# Shaping a nanobody against ORC1-type DNA replication protein 3

This site on ORC1-type DNA replication protein 3 from Halobacterium salinarum poses a problem of mixed chemistry. Its helices and loops set acidic and basic side chains among hydrophobic ones, and covering nonpolar surface can mean stripping water from charges.

Target sequence: MVKGTPLSGKSLLFALTRLDRNNPEKEWFRTSEIHEVYQTVARDVEVEPKGYNRALELLNKHVTTGVLESKKKERGDQGKFRSYSLQGDVESTRTGLINSTPELQTLMGW

Starting nanobody sequence: DVQLVESGGGLVQPGGSLRLSCVASGFSLNLFQMGWVRQAPGKGLEWVSDIRFIGRTDYADSVKGRFAISRDNAKNTLYLQMNRLKPEDTAVYYCARHSYSGGSYSGLEIKIAGQGTQVTVSS

Predicted starting complex, target first:
Amino acid sequence: MVKGTPLSGKSLLFALTRLDRNNPEKEWFRTSEIHEVYQTVARDVEVEPKGYNRALELLNKHVTTGVLESKKKERGDQGKFRSYSLQGDVESTRTGLINSTPELQTLMGW
Amino acid sequence: DVQLVESGGGLVQPGGSLRLSCVASGFSLNLFQMGWVRQAPGKGLEWVSDIRFIGRTDYADSVKGRFAISRDNAKNTLYLQMNRLKPEDTAVYYCARHSYSGGSYSGLEIKIAGQGTQVTVSS
């Protein structure tokens, strides 16, 4: 599932696992939260981080493959936003990313 | 609810030392690149030091070898150890959370800064 995904898609998923690990009481994370942490991952492993809209596309591909679940939520006059939840065990997901993605191996402890 | 609170500033003689602290709340600082910037009287902001989430540190040439950035992730606290202080280090020091701008890695920007702590080095 993660095999064959571009590095940016894998980096976004890794960023979500960092959020999940650091917020054990929280299941759902907004695109903006994931993208913000993703930028710190991308600095170390990518030539150029993807922008918000491309990150949204890549996250939605993870929903299509069943790695993530998404939901839309309306907040009055704030408009709609999309949130994502990891469908599996966070540590198993991290292990799968590290094993399939050499660029992320130096980040394993983080 | 996101907050950075700096402390540890004060008046010190040249050659002295200070340790600044910055307590983060509302987010885990280990998720982000964190750093210190300073503003001397009548001057703009000057970058001092950064620490990446992986622990790598970088310093401005003017402080390299004298200052050491560190963090304690369990306490959600960032530190700046300042040794061999000089009068030109006199400034308000701010703790900062950095981010890239607009999806470009070349544009690191300060996104969140605290209220600052005054450091005065006076002969």

All structures and binding outcomes here are computed predictions, not measurements. Mutations are always in the binder, and each step builds on the current lead, the best design so far. Numbering is sequential along each chain and follows no antibody scheme.

## Step 1

Q: What is the expected affinity change for p.Leu31Asn + p.Lys111Arg?

A: A large decrease. In the starting binder, Leu31 rests against target Arg18, Asn22 and Val37, while Lys111 forms a salt bridge with target Glu36. The variant cannot be placed reliably. Arginine keeps the charge, so losing leucine's hydrophobic surface seems the likelier cause, though neither mutation is tested alone.

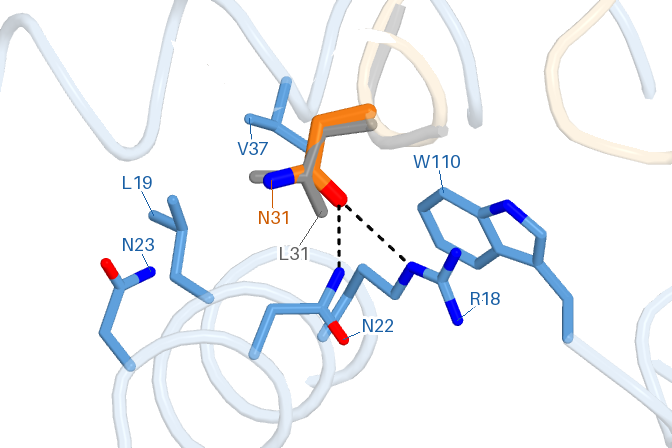
Binder p.Leu31Asn, with the old side chain gray, the new one orange and target residues, including Arg18, Asn22 and Val37, blue. Only one of the repeated predictions is pictured each time, with dashes for its possible hydrogen bonds; the description keeps to bonds found in a majority of the models.

## Step 2

Q: Is p.Leu31Tyr + p.Phe53His + p.Ile54Tyr a stronger or weaker binder than the current lead?

A: Much weaker, by prediction. Binder Phe53 ordinarily nestles among target Arg18, Thr40, Val41, Leu107 and Trp110, with binder Ile54 also meeting that tryptophan. No convincing arrangement emerges for the variant. Histidine may be too polar here, or the tyrosines too bulky.

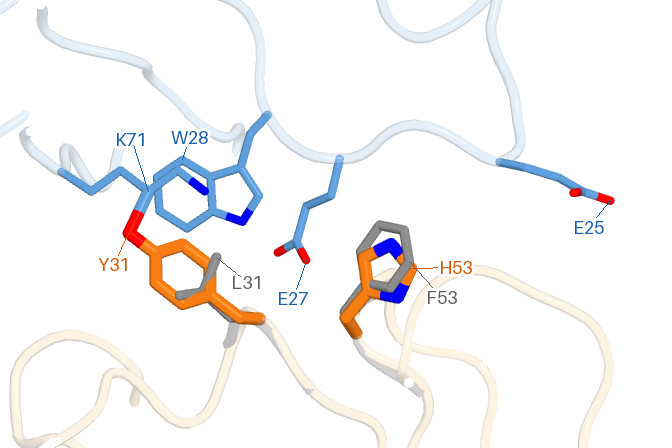
Binder p.Leu31Tyr + p.Phe53His with target Glu25, Glu27, Trp28 and Lys71, the old binder overlaid on the new pose.

## Step 3

Q: Does p.Gln33Pro + p.Ile54Ala + p.Leu108Val favour binding or disfavour it?

A: It strongly disfavours predicted binding, leaving the docking uncertain. Proline cannot reproduce the hydrogen bond from binder Gln33 to target Arg43, and alanine offers target Trp110 less surface than isoleucine. Either loss could matter, whereas binder Leu108 only grazes target Arg43.

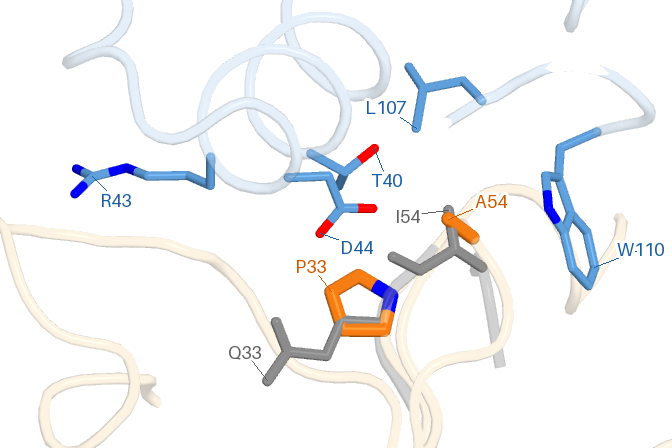
Binder p.Gln33Pro + p.Ile54Ala with target Thr40, Arg43, Asp44 and Trp110.

## Step 4

Q: In your view, does p.Phe32Arg + p.Gly55Trp + p.Tyr105Thr make the binder stick better?

A: No, modelled binding is far worse. In the current lead, Phe32 lies against target Glu36 and Val37, and Tyr105 against target Val47 and Pro49. Both rings go, while a bulky one replaces the binder glycine beside target Trp110. Without a trustworthy complex, lost packing and crowding cannot be told apart.

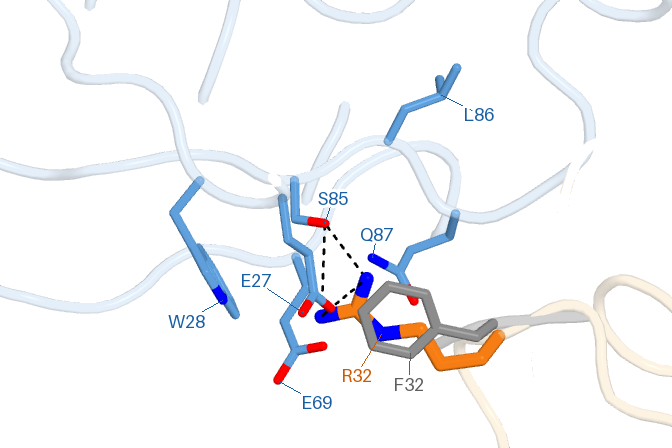
Binder p.Phe32Arg with target Glu27, Trp28 and Glu69, the old binder overlaid on the new pose.

## Step 5

Q: How is affinity expected to change with p.Gln33Tyr + p.Tyr105Glu?

A: Hardly at all. Binder Tyr33 trades the hydrogen bond to target Arg43 for one to Asp44, and covers both along with Thr40. Binder Glu105 gives up tyrosine's packing but makes a backbone hydrogen bond with target Arg43. Losses elsewhere, including binder Leu31's contacts with target Val37 and Thr40, may offset the gains. The starting design remains the current lead.

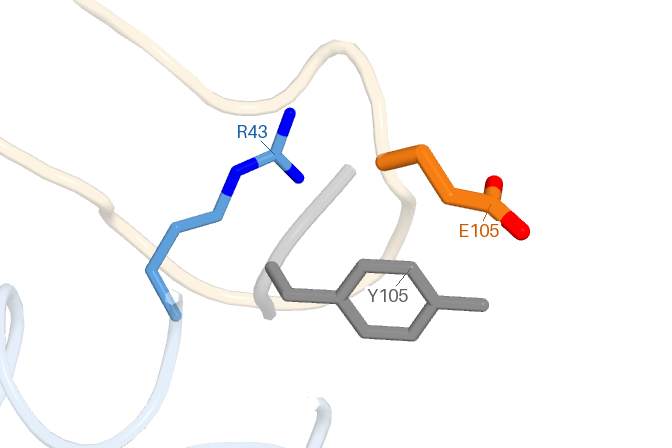
Binder p.Tyr105Glu with target Arg43, the old binder overlaid on the new pose.

## Step 6

Q: Does p.Phe32Leu + p.Phe53Asn give a stronger or weaker binder?

A: A far weaker one is predicted, with no dependable bound structure. Leucine keeps some hydrophobic surface for target Val37, but small, polar asparagine seems a poor substitute for the ring against target Val41, Leu107 and Trp110. Each mutation's share is unknown.

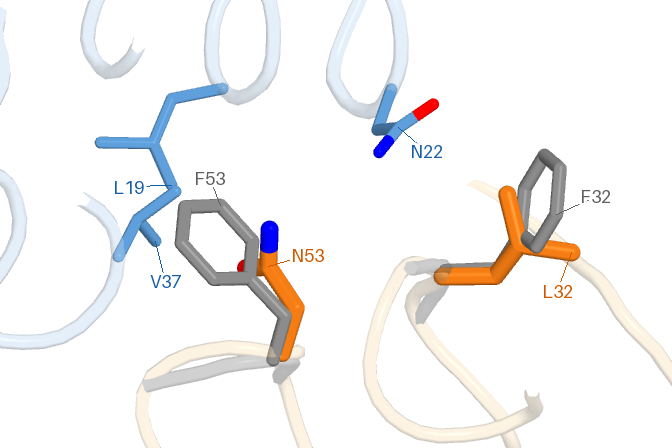
Binder p.Phe32Leu + p.Phe53Asn with target Leu19, Asn22 and Val37, the old binder overlaid on the new pose.

## Step 7

Q: Does p.Leu31Ile + p.Tyr105Lys favour binding or disfavour it?

A: It favours predicted binding, and both mutations enter the current lead. Binder Ile31 packs against target Leu19 instead of Arg18, keeping Asn22 and Val37. Binder Lys105 loses tyrosine's loop contacts and finds no lasting partner. Elsewhere, binder Asp50 gains a salt bridge to target Arg43, and binder Arg52 hydrogen-bonds to that residue's backbone. These gains may outweigh the hydrogen bonds lost by binder Asn30.

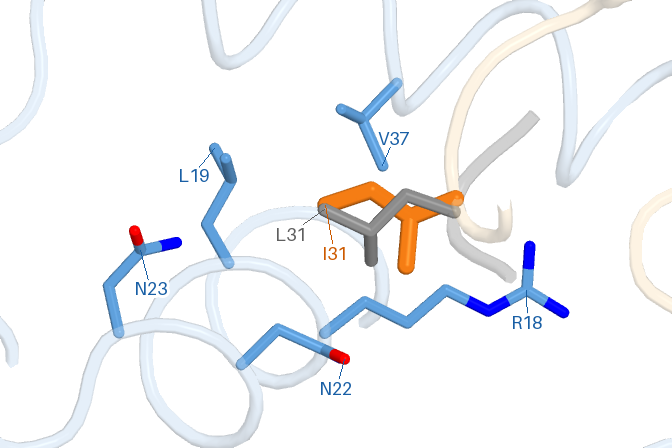
Binder p.Leu31Ile with target Arg18, Leu19, Asn22 and Val37.

## Step 8

Q: I would appreciate your view: does p.Gln33Glu make the binder stick better?

A: Yes, computed binding improves, and the mutation is kept. Glutamate is about glutamine's size, but turns the hydrogen bond with target Arg43 into a salt bridge and also touches target Thr40. This lone change apparently repays the cost of placing a negative charge near target Asp44.

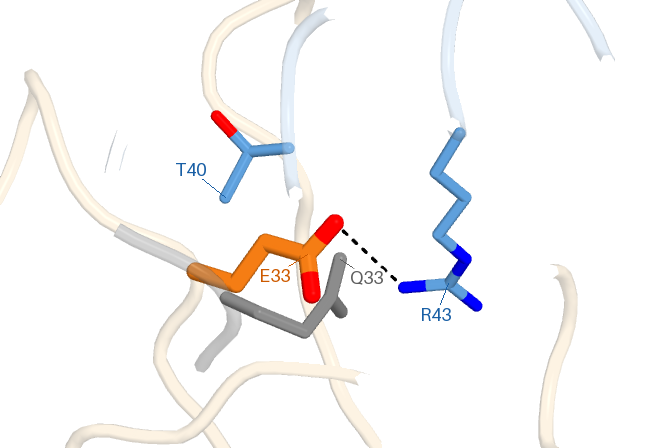
Binder p.Gln33Glu with target Thr40 and Arg43.

## Step 9

Q: What is the expected affinity change for p.Ile31Leu?

A: A slight decrease, so isoleucine stays. Leucine shifts from target Leu19 back to Arg18, and binder Asn30 recovers its hydrogen bonds, but the salt bridge from binder Asp50 to target Arg43 disappears. Side-chain branching here may subtly alter how the whole nanobody sits.

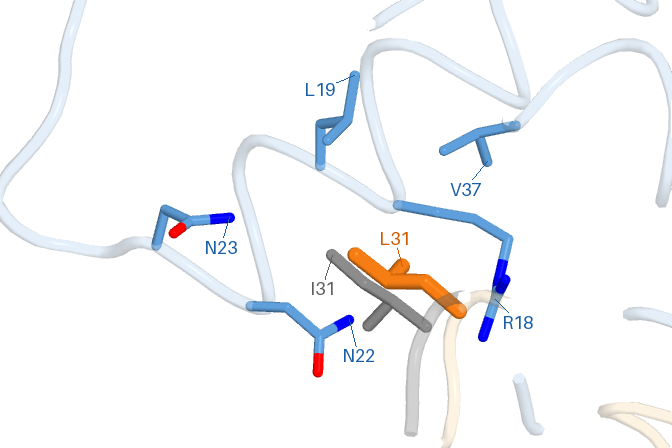
Binder p.Ile31Leu with target Arg18, Leu19, Asn22 and Val37.

## Step 10

Q: Is p.Ile31Leu + p.Asp58His + p.Ser106Asp stronger or weaker than the current lead?

A: Much weaker, in the prediction. Replacing binder Asp58 removes a salt bridge to target Arg43, and the one from binder Asp50 also goes. Binder position 106 has no steady partner before or after. Since p.Ile31Leu alone costs little, losing Asp58 is a plausible cause, though it is not isolated.

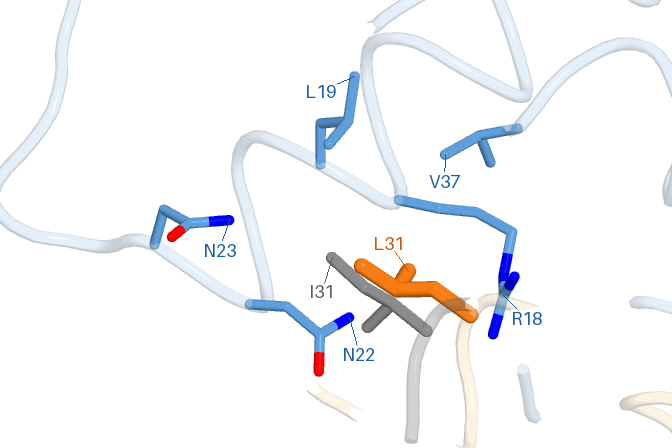
Binder p.Ile31Leu with target Arg18, Leu19, Asn22 and Asn23.

## Step 11

Q: Does p.Glu33Arg + p.Arg52Lys + p.Lys111Asn favour binding or disfavour it?

A: It heavily disfavours modelled binding, and no credible complex results. In the current lead, Glu33 pairs with target Arg43, Arg52 pairs with target Asp44, and Lys111 leans on target Glu36. An arginine at binder position 33 probably repels target Arg43, although the other mutations may contribute.

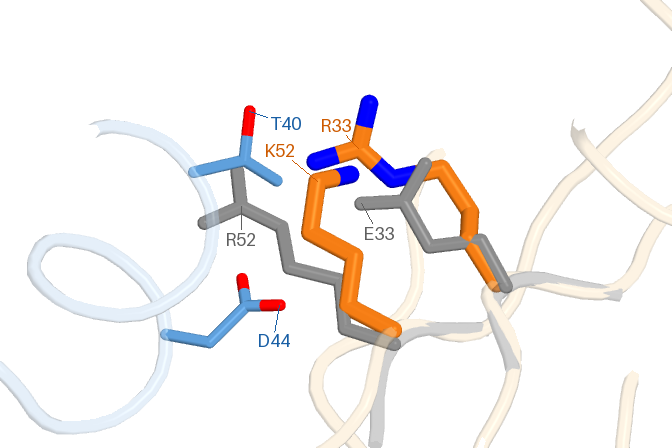
Binder p.Glu33Arg + p.Arg52Lys with target Thr40 and Asp44, the old binder overlaid on the new pose.

## Step 12

Q: Would you expect p.Glu33Ser + p.Ser101Glu to make the binder stick better?

A: No, predicted binding is far worse, and the new contacts are uncertain. Serine lacks glutamate's charge and may be too short to compensate by packing against target Thr40 and Arg43. Binder Ser101 only brushes target Gln39 and Pro49, but glutamate there could be unwelcome near the target's acidic loop.

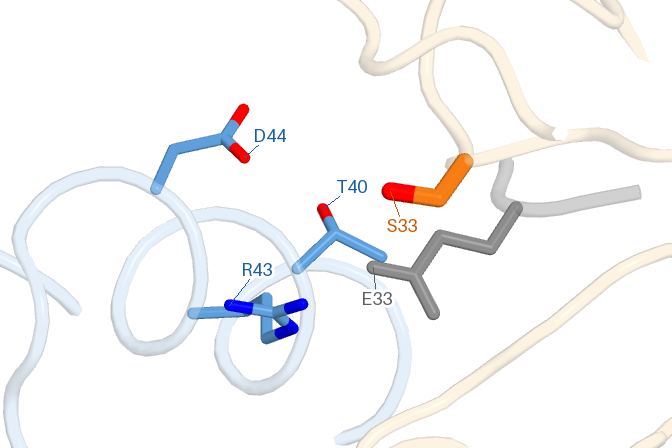
Binder p.Glu33Ser with target Thr40, Arg43 and Asp44.

## Step 13

Q: What affinity change is expected for p.Ile54Phe?

A: A large decrease. Binder Ile54 fits against target Asp44 and Trp110, and this single mutation leaves no reliable docking. Both side chains are hydrophobic, so the ring's size or shape is the likely problem. That would also fit the tyrosine in step 2.

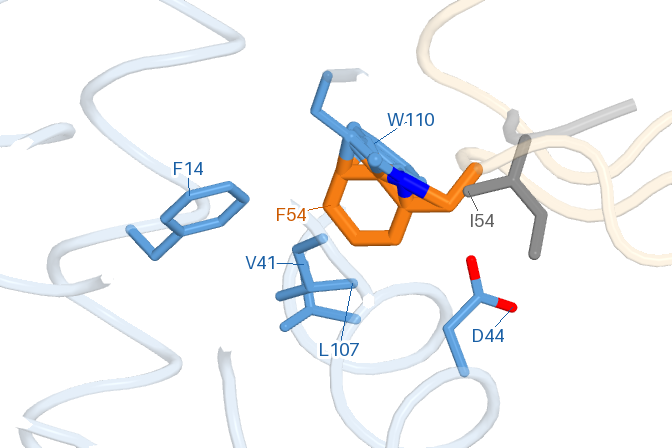
Binder p.Ile54Phe with target Phe14, Val41, Asp44, Leu107 and Trp110.

## Step 14

Q: Is p.Gly102Val + p.Gly103Leu a stronger or weaker binder than the current lead?

A: Far weaker, as computed. These binder glycines merely skim the target loop around Pro49, and the variant's placement is unresolved, so contacts do not explain the result. The binder loop may need backbone angles or clearance that glycine allows.

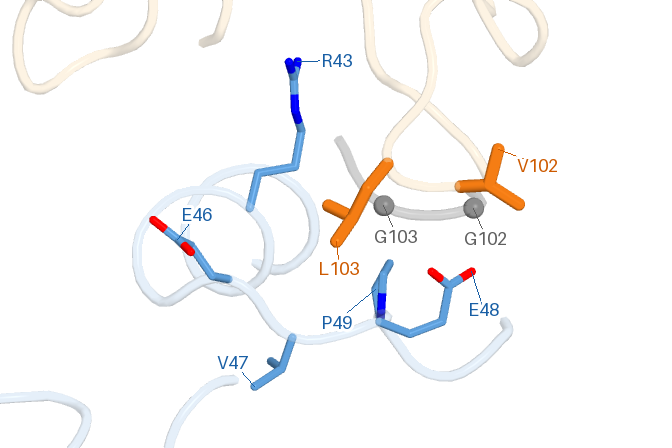
Binder p.Gly102Val + p.Gly103Leu with target Glu46, Val47, Glu48 and Pro49.

## Step 15

Q: Does p.Glu33Leu + p.Ile54Thr + p.Ser104Gly favour binding or disfavour it?

A: It slightly favours predicted binding, and all three are kept. Binder Leu33 surrenders the salt bridge but still packs against target Thr40 and Arg43, without a like charge beside target Asp44. Binder Thr54, branched like isoleucine, retains contact with target Asp44 and Trp110 and adds a hydrogen bond to the aspartate, which loses its salt bridge to binder Arg52. Binder position 104 remains peripheral. No single mutation can take the credit.

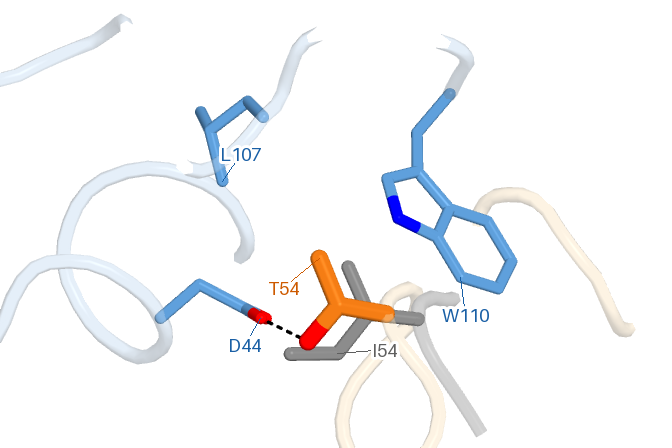
Binder p.Ile54Thr with target Asp44, Leu107 and Trp110.

## What this target wants

The best design comes from step 15 and is predicted to bind far better than the start. Relative to that sequence, it carries p.Leu31Ile + p.Gln33Leu + p.Ile54Thr + p.Ser104Gly + p.Tyr105Lys.

Final sequence: DVQLVESGGGLVQPGGSLRLSCVASGFSLNIFLMGWVRQAPGKGLEWVSDIRFTGRTDYADSVKGRFAISRDNAKNTLYLQMNRLKPEDTAVYYCARHSYSGGGKSGLEIKIAGQGTQVTVSS

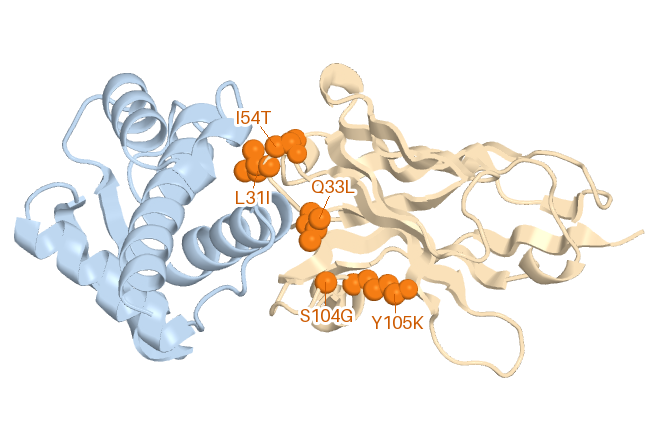
The whole final complex, with the target pale blue, the binder pale orange and side chains that differ from the start as orange spheres.

The predictions favour hydrophobic anchors surrounded by matched charges. Binder Phe53 covers the target patch around Val41, Leu107 and Trp110, binder Phe32 meets target Glu36 and Val37, and binder Tyr100 spans target Gln39, Ala42, Arg43 and Pro49. Binder position 31 suits an aliphatic side chain, with isoleucine slightly ahead of leucine.

Target Arg43 draws acidic partners, binder Asp50 and Asp58, while target Glu46 pairs with binder Arg52 and Arg56, and target Glu36 with binder Arg97. Binder position 33 appears to need enough side chain to pack against target Thr40 and Arg43: glutamate improves on glutamine, and leucine and tyrosine are accommodated alongside other mutations. Binder position 54 suits compact, branched isoleucine or threonine.

The clearest thing to avoid is an aromatic ring at binder position 54. On evidence from combined mutations only, the predictions also discourage proline, serine or arginine at 33, asparagine or tyrosine at 31, polar replacements for Phe53, removing Asp58, and adding bulk at both Gly102 and Gly103.